Swapping side chains in an antibody against a DUF427 protein

The target is a DUF427 domain-containing protein: MKAVWKGATLAESEKTAVVENNHYFPPDSINKEYFRGSDKHTICPWKGKASYYHIIVGDQLNADAAWYYPAPKKAAAHIKNYLAFWHGVEVRE

The starting antibody Fv has a heavy chain (HC) and a light chain (LC), each numbered sequentially: VH: QVELVQSGAEVKKPGESLKISCKGSGYTFTKYYMGWVRQAPGKGLEWMGEIIVEISETEYSPSFQGQVTISADKSISTAYLQWSSLKASDTAMYYCARATLRNRAMDYWGQGTLVTVSS VL: DIALTQPASVSGSPGQSITISCTGTSSDVMNPLGLSWYQQHPGKAPKLMIYEASKRPSGVSNRFSGSKSGNTASLTISGLQAEDEADYYCSSALQILRIDVFGGGTKLTVL

The two are predicted to dock like this:
Amino acid sequence: MKAVWKGATLAESEKTAVVENNHYFPPDSINKEYFRGSDKHTICPWKGKASYYHIIVGDQLNADAAWYYPAPKKAAAHIKNYLAFWHGVEVRE
Amino acid sequence: QVELVQSGAEVKKPGESLKISCKGSGYTFTKYYMGWVRQAPGKGLEWMGEIIVEISETEYSPSFQGQVTISADKSISTAYLQWSSLKASDTAMYYCARATLRNRAMDYWGQGTLVTVSS
Amino acid sequence: DIALTQPASVSGSPGQSITISCTGTSSDVMNPLGLSWYQQHPGKAPKLMIYEASKRPSGVSNRFSGSKSGNTASLTISGLQAEDEADYYCSSALQILRIDVFGGGTKLTVL
């Protein structure tokens, strides 16, 4: 699986977890140069509190385009620190 | 033709408020970070913080968290640095600098605003 | 702990090459993407000389070069000239942590 935006490979792994139709990428599979920390947080009732990253490719910003759970609830422990993508990030084989 | 023009020098007393400005021109203001850098007399450069102008998201150095406010007005391409209560130790030169999104290199700098805080 | 250490001063004679070092506390701090060098003449704003550890902006002389080995970045000035006498700062920008730091600065004297 690859996560791609504006021609950049943001993450690549054969060991993604699929939860609610989202591919969650292992934290060691990301290309850190494209990621910036975000202030955004959301609450999922069963996964817990999500944190976000912005994605930056060249001079283009994709705000809050990745999320992850640094302290997930028990039912989501298997995706702790895994990253999922949205906002036009292409996830493909 | 990228230019950052800062507001003029300030002479203030401890406890007074202050808001200084940095107006950008010659580029798309919302496509860059705007950072603020302090230089006390005879001292080195200190990164104070920045704003992602496009989304108005700020970040502060731990040394300056809670001591200053960084903001921007996109409609007039202007960034601000603000104190609610100045201290004598705030006496310094203050630079704004544009930073690129990819590498955060500060490629254009304002001329500086000298702030003097004395009783 | 995030810090950059520079020598307080360096000196050289006209025509010589000199190197200014910048040592960071970790490999993350010394990531080439966020490493820059700035020149500051007295009473003037800093000027970007090197970005991404080794790249020169347009208008910067090729006498200035940057490199990195391990946790140490280096700024090398070849063919030293009187106008190179200035303060030099390295900086590190950390995108994930959203923090920038400057080194303490190095005063270059041309004798």

All the structures and binding effects described here are computed predictions, not laboratory measurements.

Does binding survive HC E54→W intact? No, it is predicted to weaken. The glutamate, in CDR-H2, rests against target L61, whereas tryptophan only grazes it. A bigger, greasier side chain evidently does not guarantee a better fit against a leucine. The starting design remains the template, the best design so far and the one on which the next mutant is built.

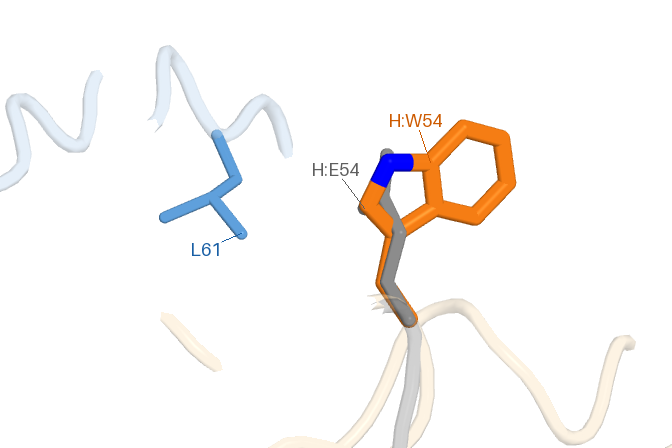
HC E54→W beside target L61, with the old side chain in gray, the new one in orange and the target in blue. The close-ups each come from a single predicted structure, whose polar contacts are dashed; a bond that most other predictions lack is treated as absent in the text.

Is binding increased, decreased or unchanged by HC I52→L? Increased, according to the prediction. Isoleucine at this CDR-H2 position lies against target R36, while leucine meets target L61 instead. Moving the branch one carbon farther from the backbone may favor this pairing of two hydrophobic side chains. The mutant becomes the template.

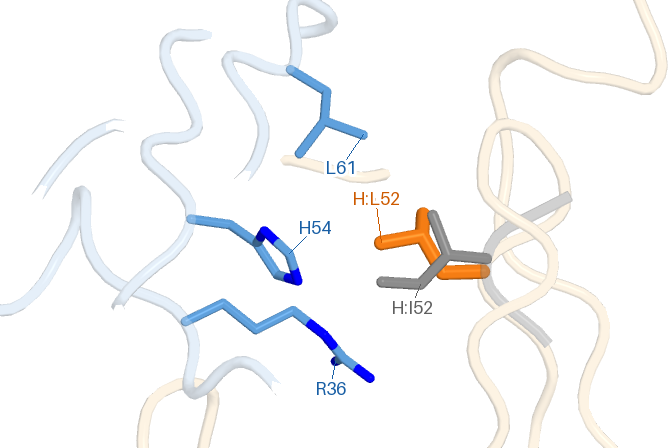
HC I52→L with target R36, H54 and L61.

If the LC R98→L mutant were built, would it beat the template? Probably not; it is expected to fall short. This CDR-L3 arginine lies along target R36 and G37, hydrogen-bonds to the G37 backbone and forms a salt bridge with target D39. Leucine keeps the packing but makes neither polar link, and a bridge from HC R102 to target E33 also goes. Those losses seem to outweigh both a new bond from the HC L101 backbone to target R36 and the removal of a like charge beside R36.

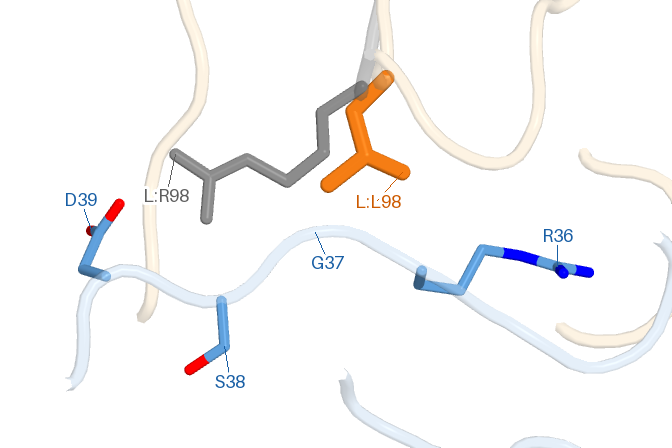
LC R98→L with target R36, G37, S38 and D39.

True or false: would LC R98→Y outperform the template? False, it is predicted to bind far worse. Tyrosine also stays against target R36 and G37 while giving up the backbone bond and the D39 salt bridge, and HC R102 again loses its bridge to target E33. The ring may be harder to accommodate, but the contacts do not show why it costs more than leucine.

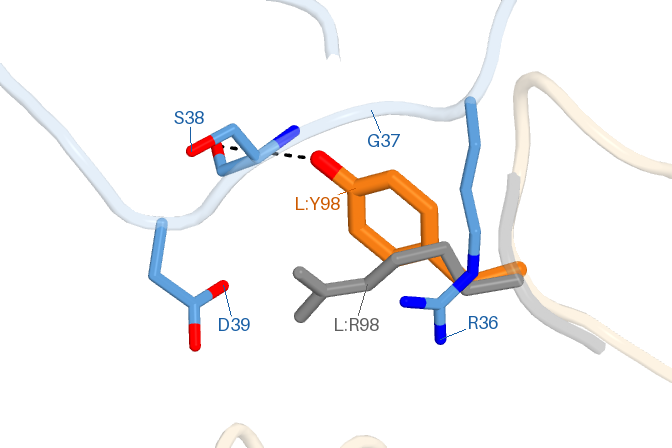
LC R98→Y beside target R36, G37, S38 and D39.

Is this binder improved by LC Q95→N? It appears so in the model. Glutamine, in CDR-L3, simply leans on target R36. Asparagine, one carbon shorter, keeps that contact and adds a hydrogen bond to R36, while its backbone bonds to that of target G37. Next door, LC I96 gains a backbone bond with target F35, suggesting that the loop settles more snugly along the target's main chain. The swap joins HC I52→L in the template.

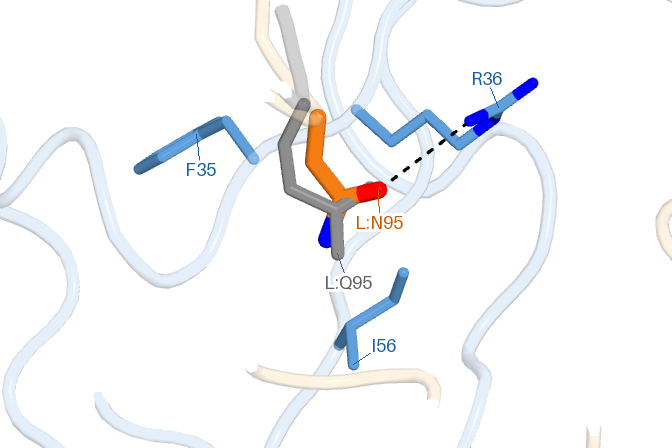
LC Q95→N with target F35, R36 and I56.

Any binding benefit from LC I96→L? None; it is a predicted liability. This CDR-L3 isoleucine nestles against target K32, F35 and Y53, and leucine loses both the K32 contact and the backbone bond to F35. Target R36 also changes partners, leaving HC Y33 and HC E50 for the backbone of HC L101 and HC R102. Isoleucine's shape may therefore help seat the wider interface.

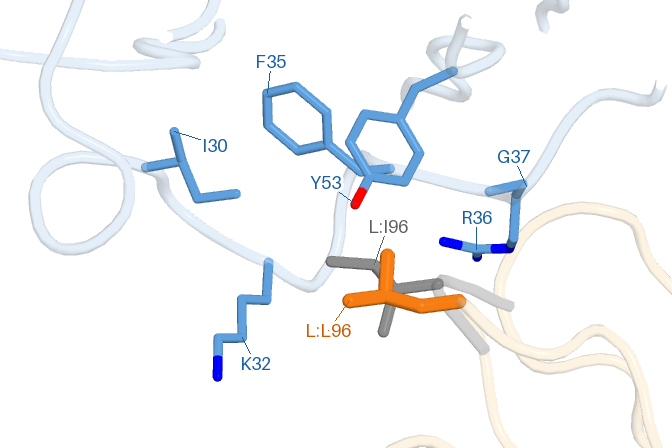
LC I96→L among target I30, K32, F35, R36, G37 and Y53.

Does binding survive the reversal HC L52→I intact? Yes, predicted binding is about the same. The side chain trades target L61 for R36, HC I55 picks up target A63, and LC R98 bonds to the target S38 backbone. Meanwhile, LC N95 loses both its hydrogen bonds and HC E57 its packing against target H54. Leucine's earlier advantage seems to depend on its surroundings, but with nothing gained, the template keeps it.

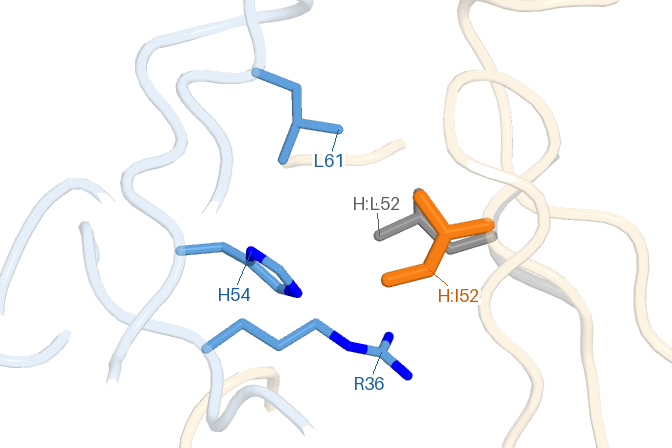
HC L52→I with target R36, H54 and L61.

Does HC E57→K increase binding, decrease it or leave it unchanged? It decreases modelled binding. This CDR-H2 glutamate sits near the like charge of target D39, and lysine turns that repulsion into a salt bridge. However, glutamate also touches target D39 and H54, hydrogen-bonding to H54 and to the D39 backbone, and lysine gives all of that up. HC I55 loses H54 too, and LC I96 loses its K32 contact and F35 backbone bond. One favorable charge pair apparently cannot replace this network.

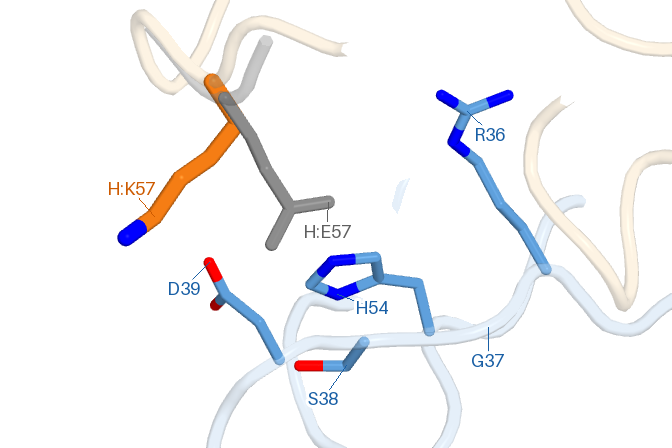
HC E57→K with target R36, G37, S38, D39 and H54.

Would an HC I55→L mutant bind better than the template? Probably not; the two are predicted to be even. Both side chains at this CDR-H2 position cover target H54 and L61. Leucine also reaches target A63, to no evident advantage, so the patch seems content with either shape. Isoleucine stays.

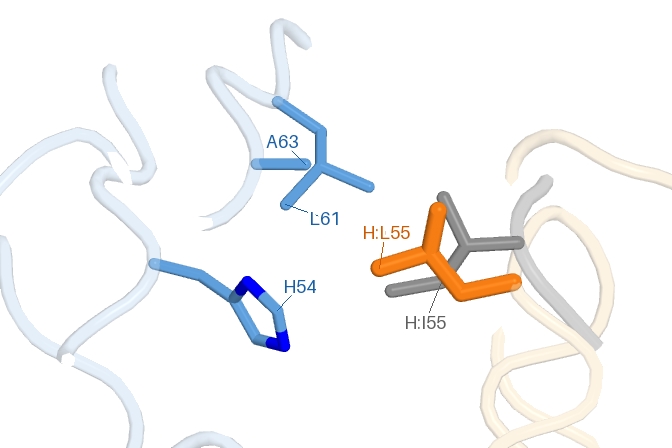
HC I55→L beside target H54, L61 and A63.

Is it true that HC E59→D would outperform the template? No, the prediction is a tie. Glutamate here in CDR-H2 hardly reaches target R36, while aspartate forms a salt bridge with it. R36 also gains a bridge to HC E57 and contact with HC L52, but loses its bridge to HC E50, and LC N95 drops both hydrogen bonds. This looks like an even exchange of partners, and the swap is not kept.

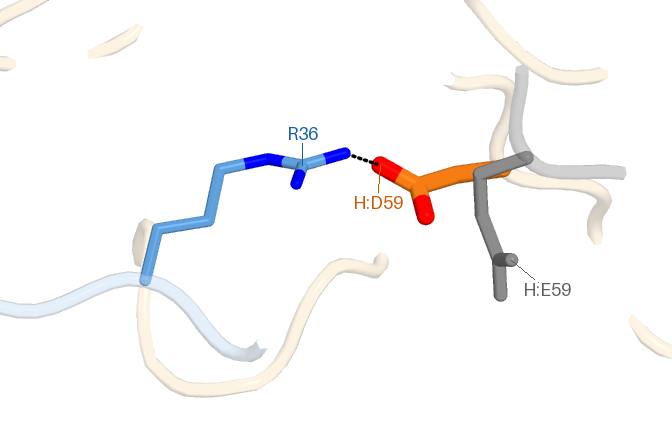
HC E59→D beside target R36.

Does LC R98→I improve the binder? It appears not; computed binding worsens. Isoleucine preserves the contact with target R36 and G37, but a hydrocarbon side chain can neither hydrogen-bond to G37 nor pair with target D39. Nothing else in the interface changes, which strengthens the case that these polar links are what make arginine valuable.

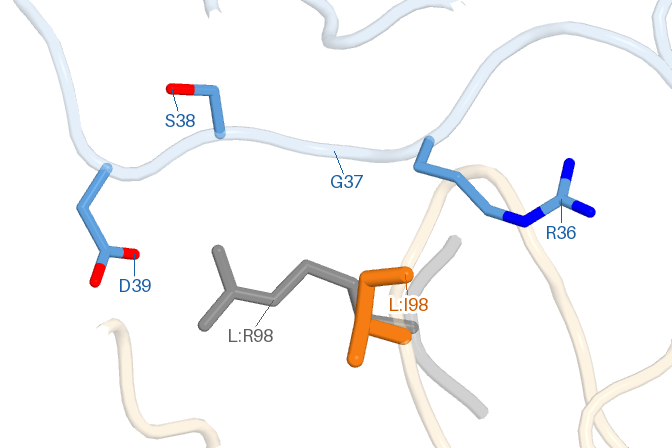
LC R98→I with target R36, G37, S38 and D39.

Is anything gained from LC L33→V? No benefit and no harm are predicted. Both side chains touch target E33 from CDR-L1, so the smaller one seems sufficient. Elsewhere, target R36 gains a salt bridge to HC E57 and loses its hydrogen bond to LC N95. The template keeps leucine.

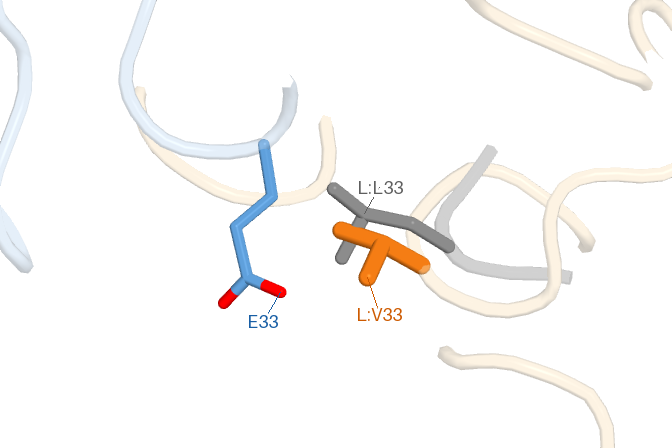
LC L33→V beside target E33.

Does binding come through LC R98→T intact? No, it weakens in the model. Threonine is polar but short, and it only brushes target R36 and G37, without the G37 bond or the D39 bridge. Target R36 again abandons HC Y33 and HC E50 for the CDR-H3 backbone, while HC I55 gains target A63. Polarity seems of little use here without arginine's reach and charge.

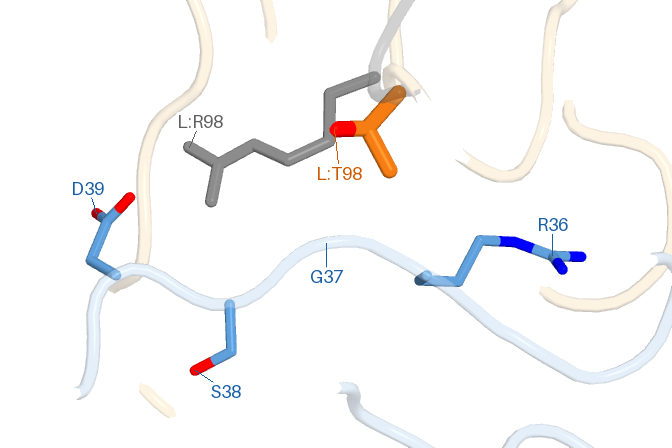
LC R98→T with target R36, G37, S38 and D39.

Is binding increased, decreased or unchanged after LC L94→D? Increased, by the prediction. Neither residue at this CDR-L3 position makes a lasting contact with the target. Elsewhere, target R36 gains contact with HC L52 and a salt bridge to HC E57, while the bonds from LC N95 to target R36 and from LC I96 to the target F35 backbone disappear. The effect may come through loop shape or overall charge, though the contacts do not settle it. The swap is carried into the template.

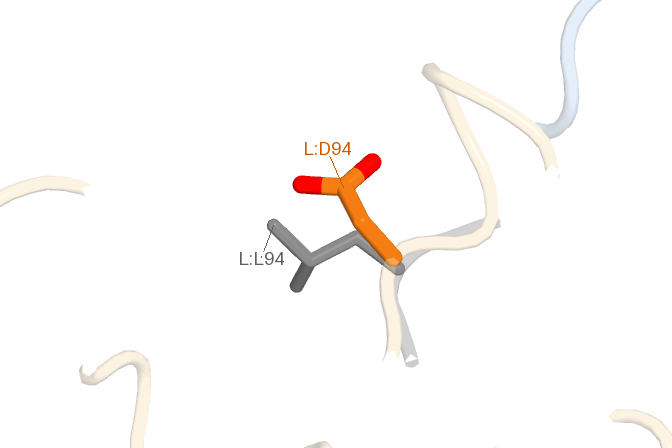
LC L94→D, with no target residue close enough to be drawn.

Assuming HC M34→L were built, would it beat this template? Probably not; they are expected to be even. This CDR-H1 position has no consistent contact with the target as either methionine or leucine, and the interface is undisturbed. Methionine stays.

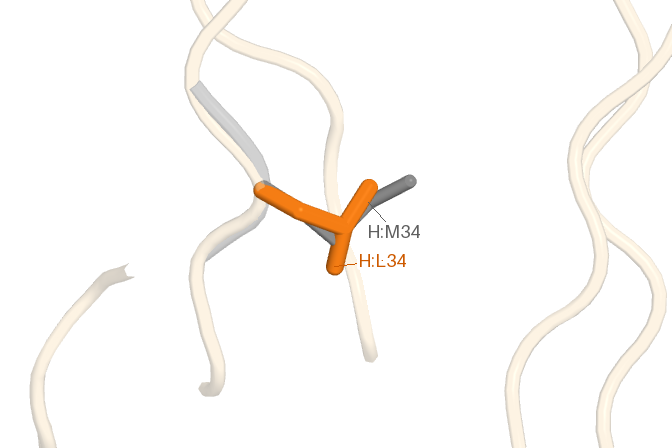
HC M34→L, with no target residue near enough to show.

True or false: would HC I55→Y bind better than the template? False, it is predicted to underperform. Tyrosine keeps target L61 and reaches A63, but lets go of H54. HC E54 loses target L61, HC L101 shifts from target D59 to L61, and LC I96 loses a backbone bond with target G37. Since leucine is tolerated here, the ring's bulk is a plausible cause.

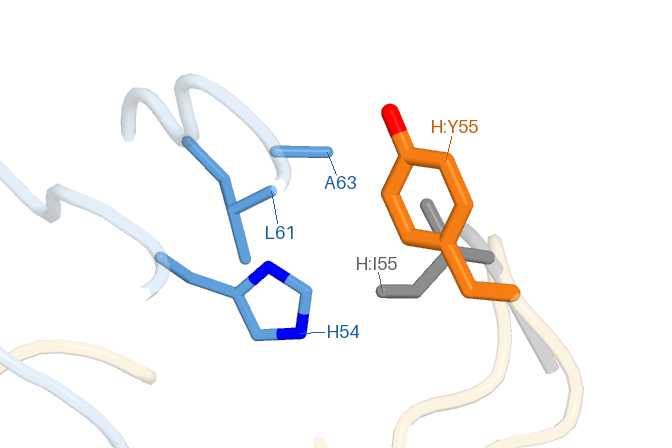
HC I55→Y with target H54, L61 and A63.

Is the binder improved by LC R98→Y now that it carries LC Q95→N/L94→D? It appears not; predicted binding is again far worse. This time tyrosine holds no stable contact with the target at all. HC L52 and HC E57 also lose their links to target R36, and HC I55 comes away from target L61. The nearby swaps do not seem to make arginine any more dispensable.

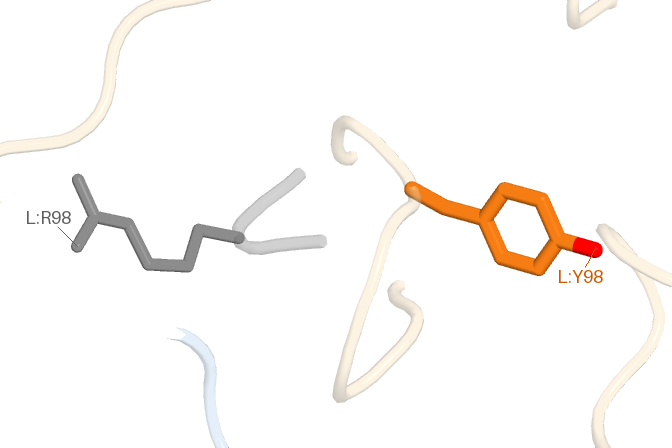
LC R98→Y, with the old binder laid onto the new pose and no target residue close enough to be drawn.

Any binding benefit from LC R98→D? None; it is a large predicted liability. Reversing the charge creates a salt bridge with target R36, but sacrifices the packing, the bond to target G37 and the bridge to target D39. R36 loses HC L52 and HC E57, and HC E59 ends up near the like charge of D39. Pairing with D39 seems much more useful here than offering R36 another acid.

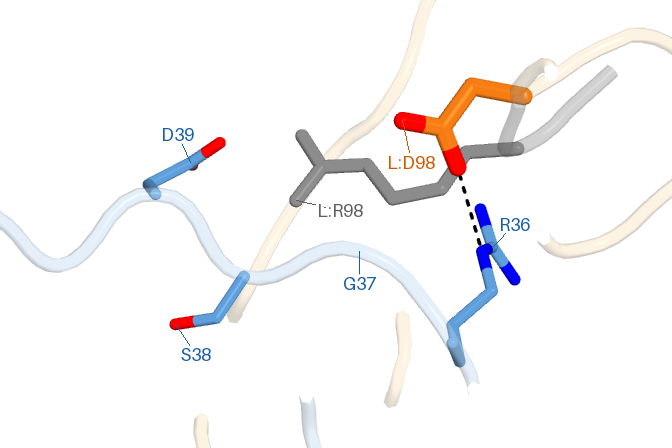
LC R98→D with target R36, G37, S38 and D39.

The best design overall combines HC I52→L with LC L94→D/Q95→N. Its interface is modelled with confidence, and it is predicted to bind far better than the starting antibody.

Its sequence is: VH: QVELVQSGAEVKKPGESLKISCKGSGYTFTKYYMGWVRQAPGKGLEWMGEILVEISETEYSPSFQGQVTISADKSISTAYLQWSSLKASDTAMYYCARATLRNRAMDYWGQGTLVTVSS VL: DIALTQPASVSGSPGQSITISCTGTSSDVMNPLGLSWYQQHPGKAPKLMIYEASKRPSGVSNRFSGSKSGNTASLTISGLQAEDEADYYCSSADNILRIDVFGGGTKLTVL

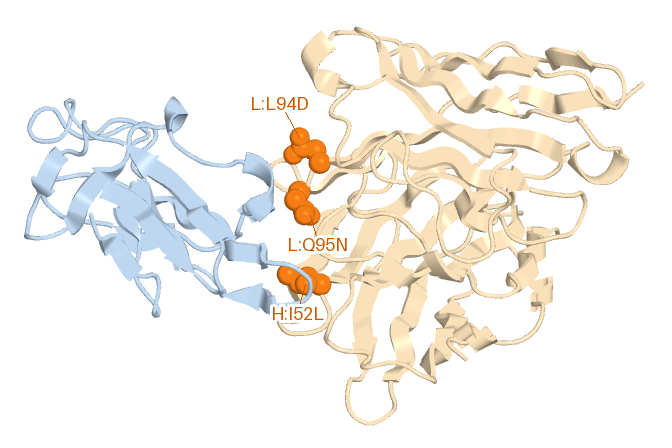
The final complex, with the target in pale blue, the binder in pale orange and the side chains that differ from the start as orange spheres.

The predictions favor a binder that surrounds target R36 and follows the neighboring backbone to D39. HC Y33 offers R36 a ring and a hydrogen bond, HC E50 and HC E57 supply negative charge, and HC L52 and LC N95 lie against it. The clearest preference is for arginine at LC 98, long and positive enough to link the target's G37 backbone and D39. Nearby, the model favors a short amide at LC 95, isoleucine at LC 96 against target K32, F35 and Y53, and aspartate at LC 94, apparently for indirect reasons.

Around target H54 and L61, the predictions favor medium-sized aliphatic side chains at HC 52 and HC 55, with a hydrogen-bonding glutamate at HC 57. Conservative swaps at HC 34, HC 59 and LC 33 make little computed difference. The things to avoid are large rings at HC 54 and HC 55, replacing LC R98, and reversing a charge merely because it sits near a like one. At both HC 57 and LC 98, the existing contacts are predicted to be worth more than the new salt bridge.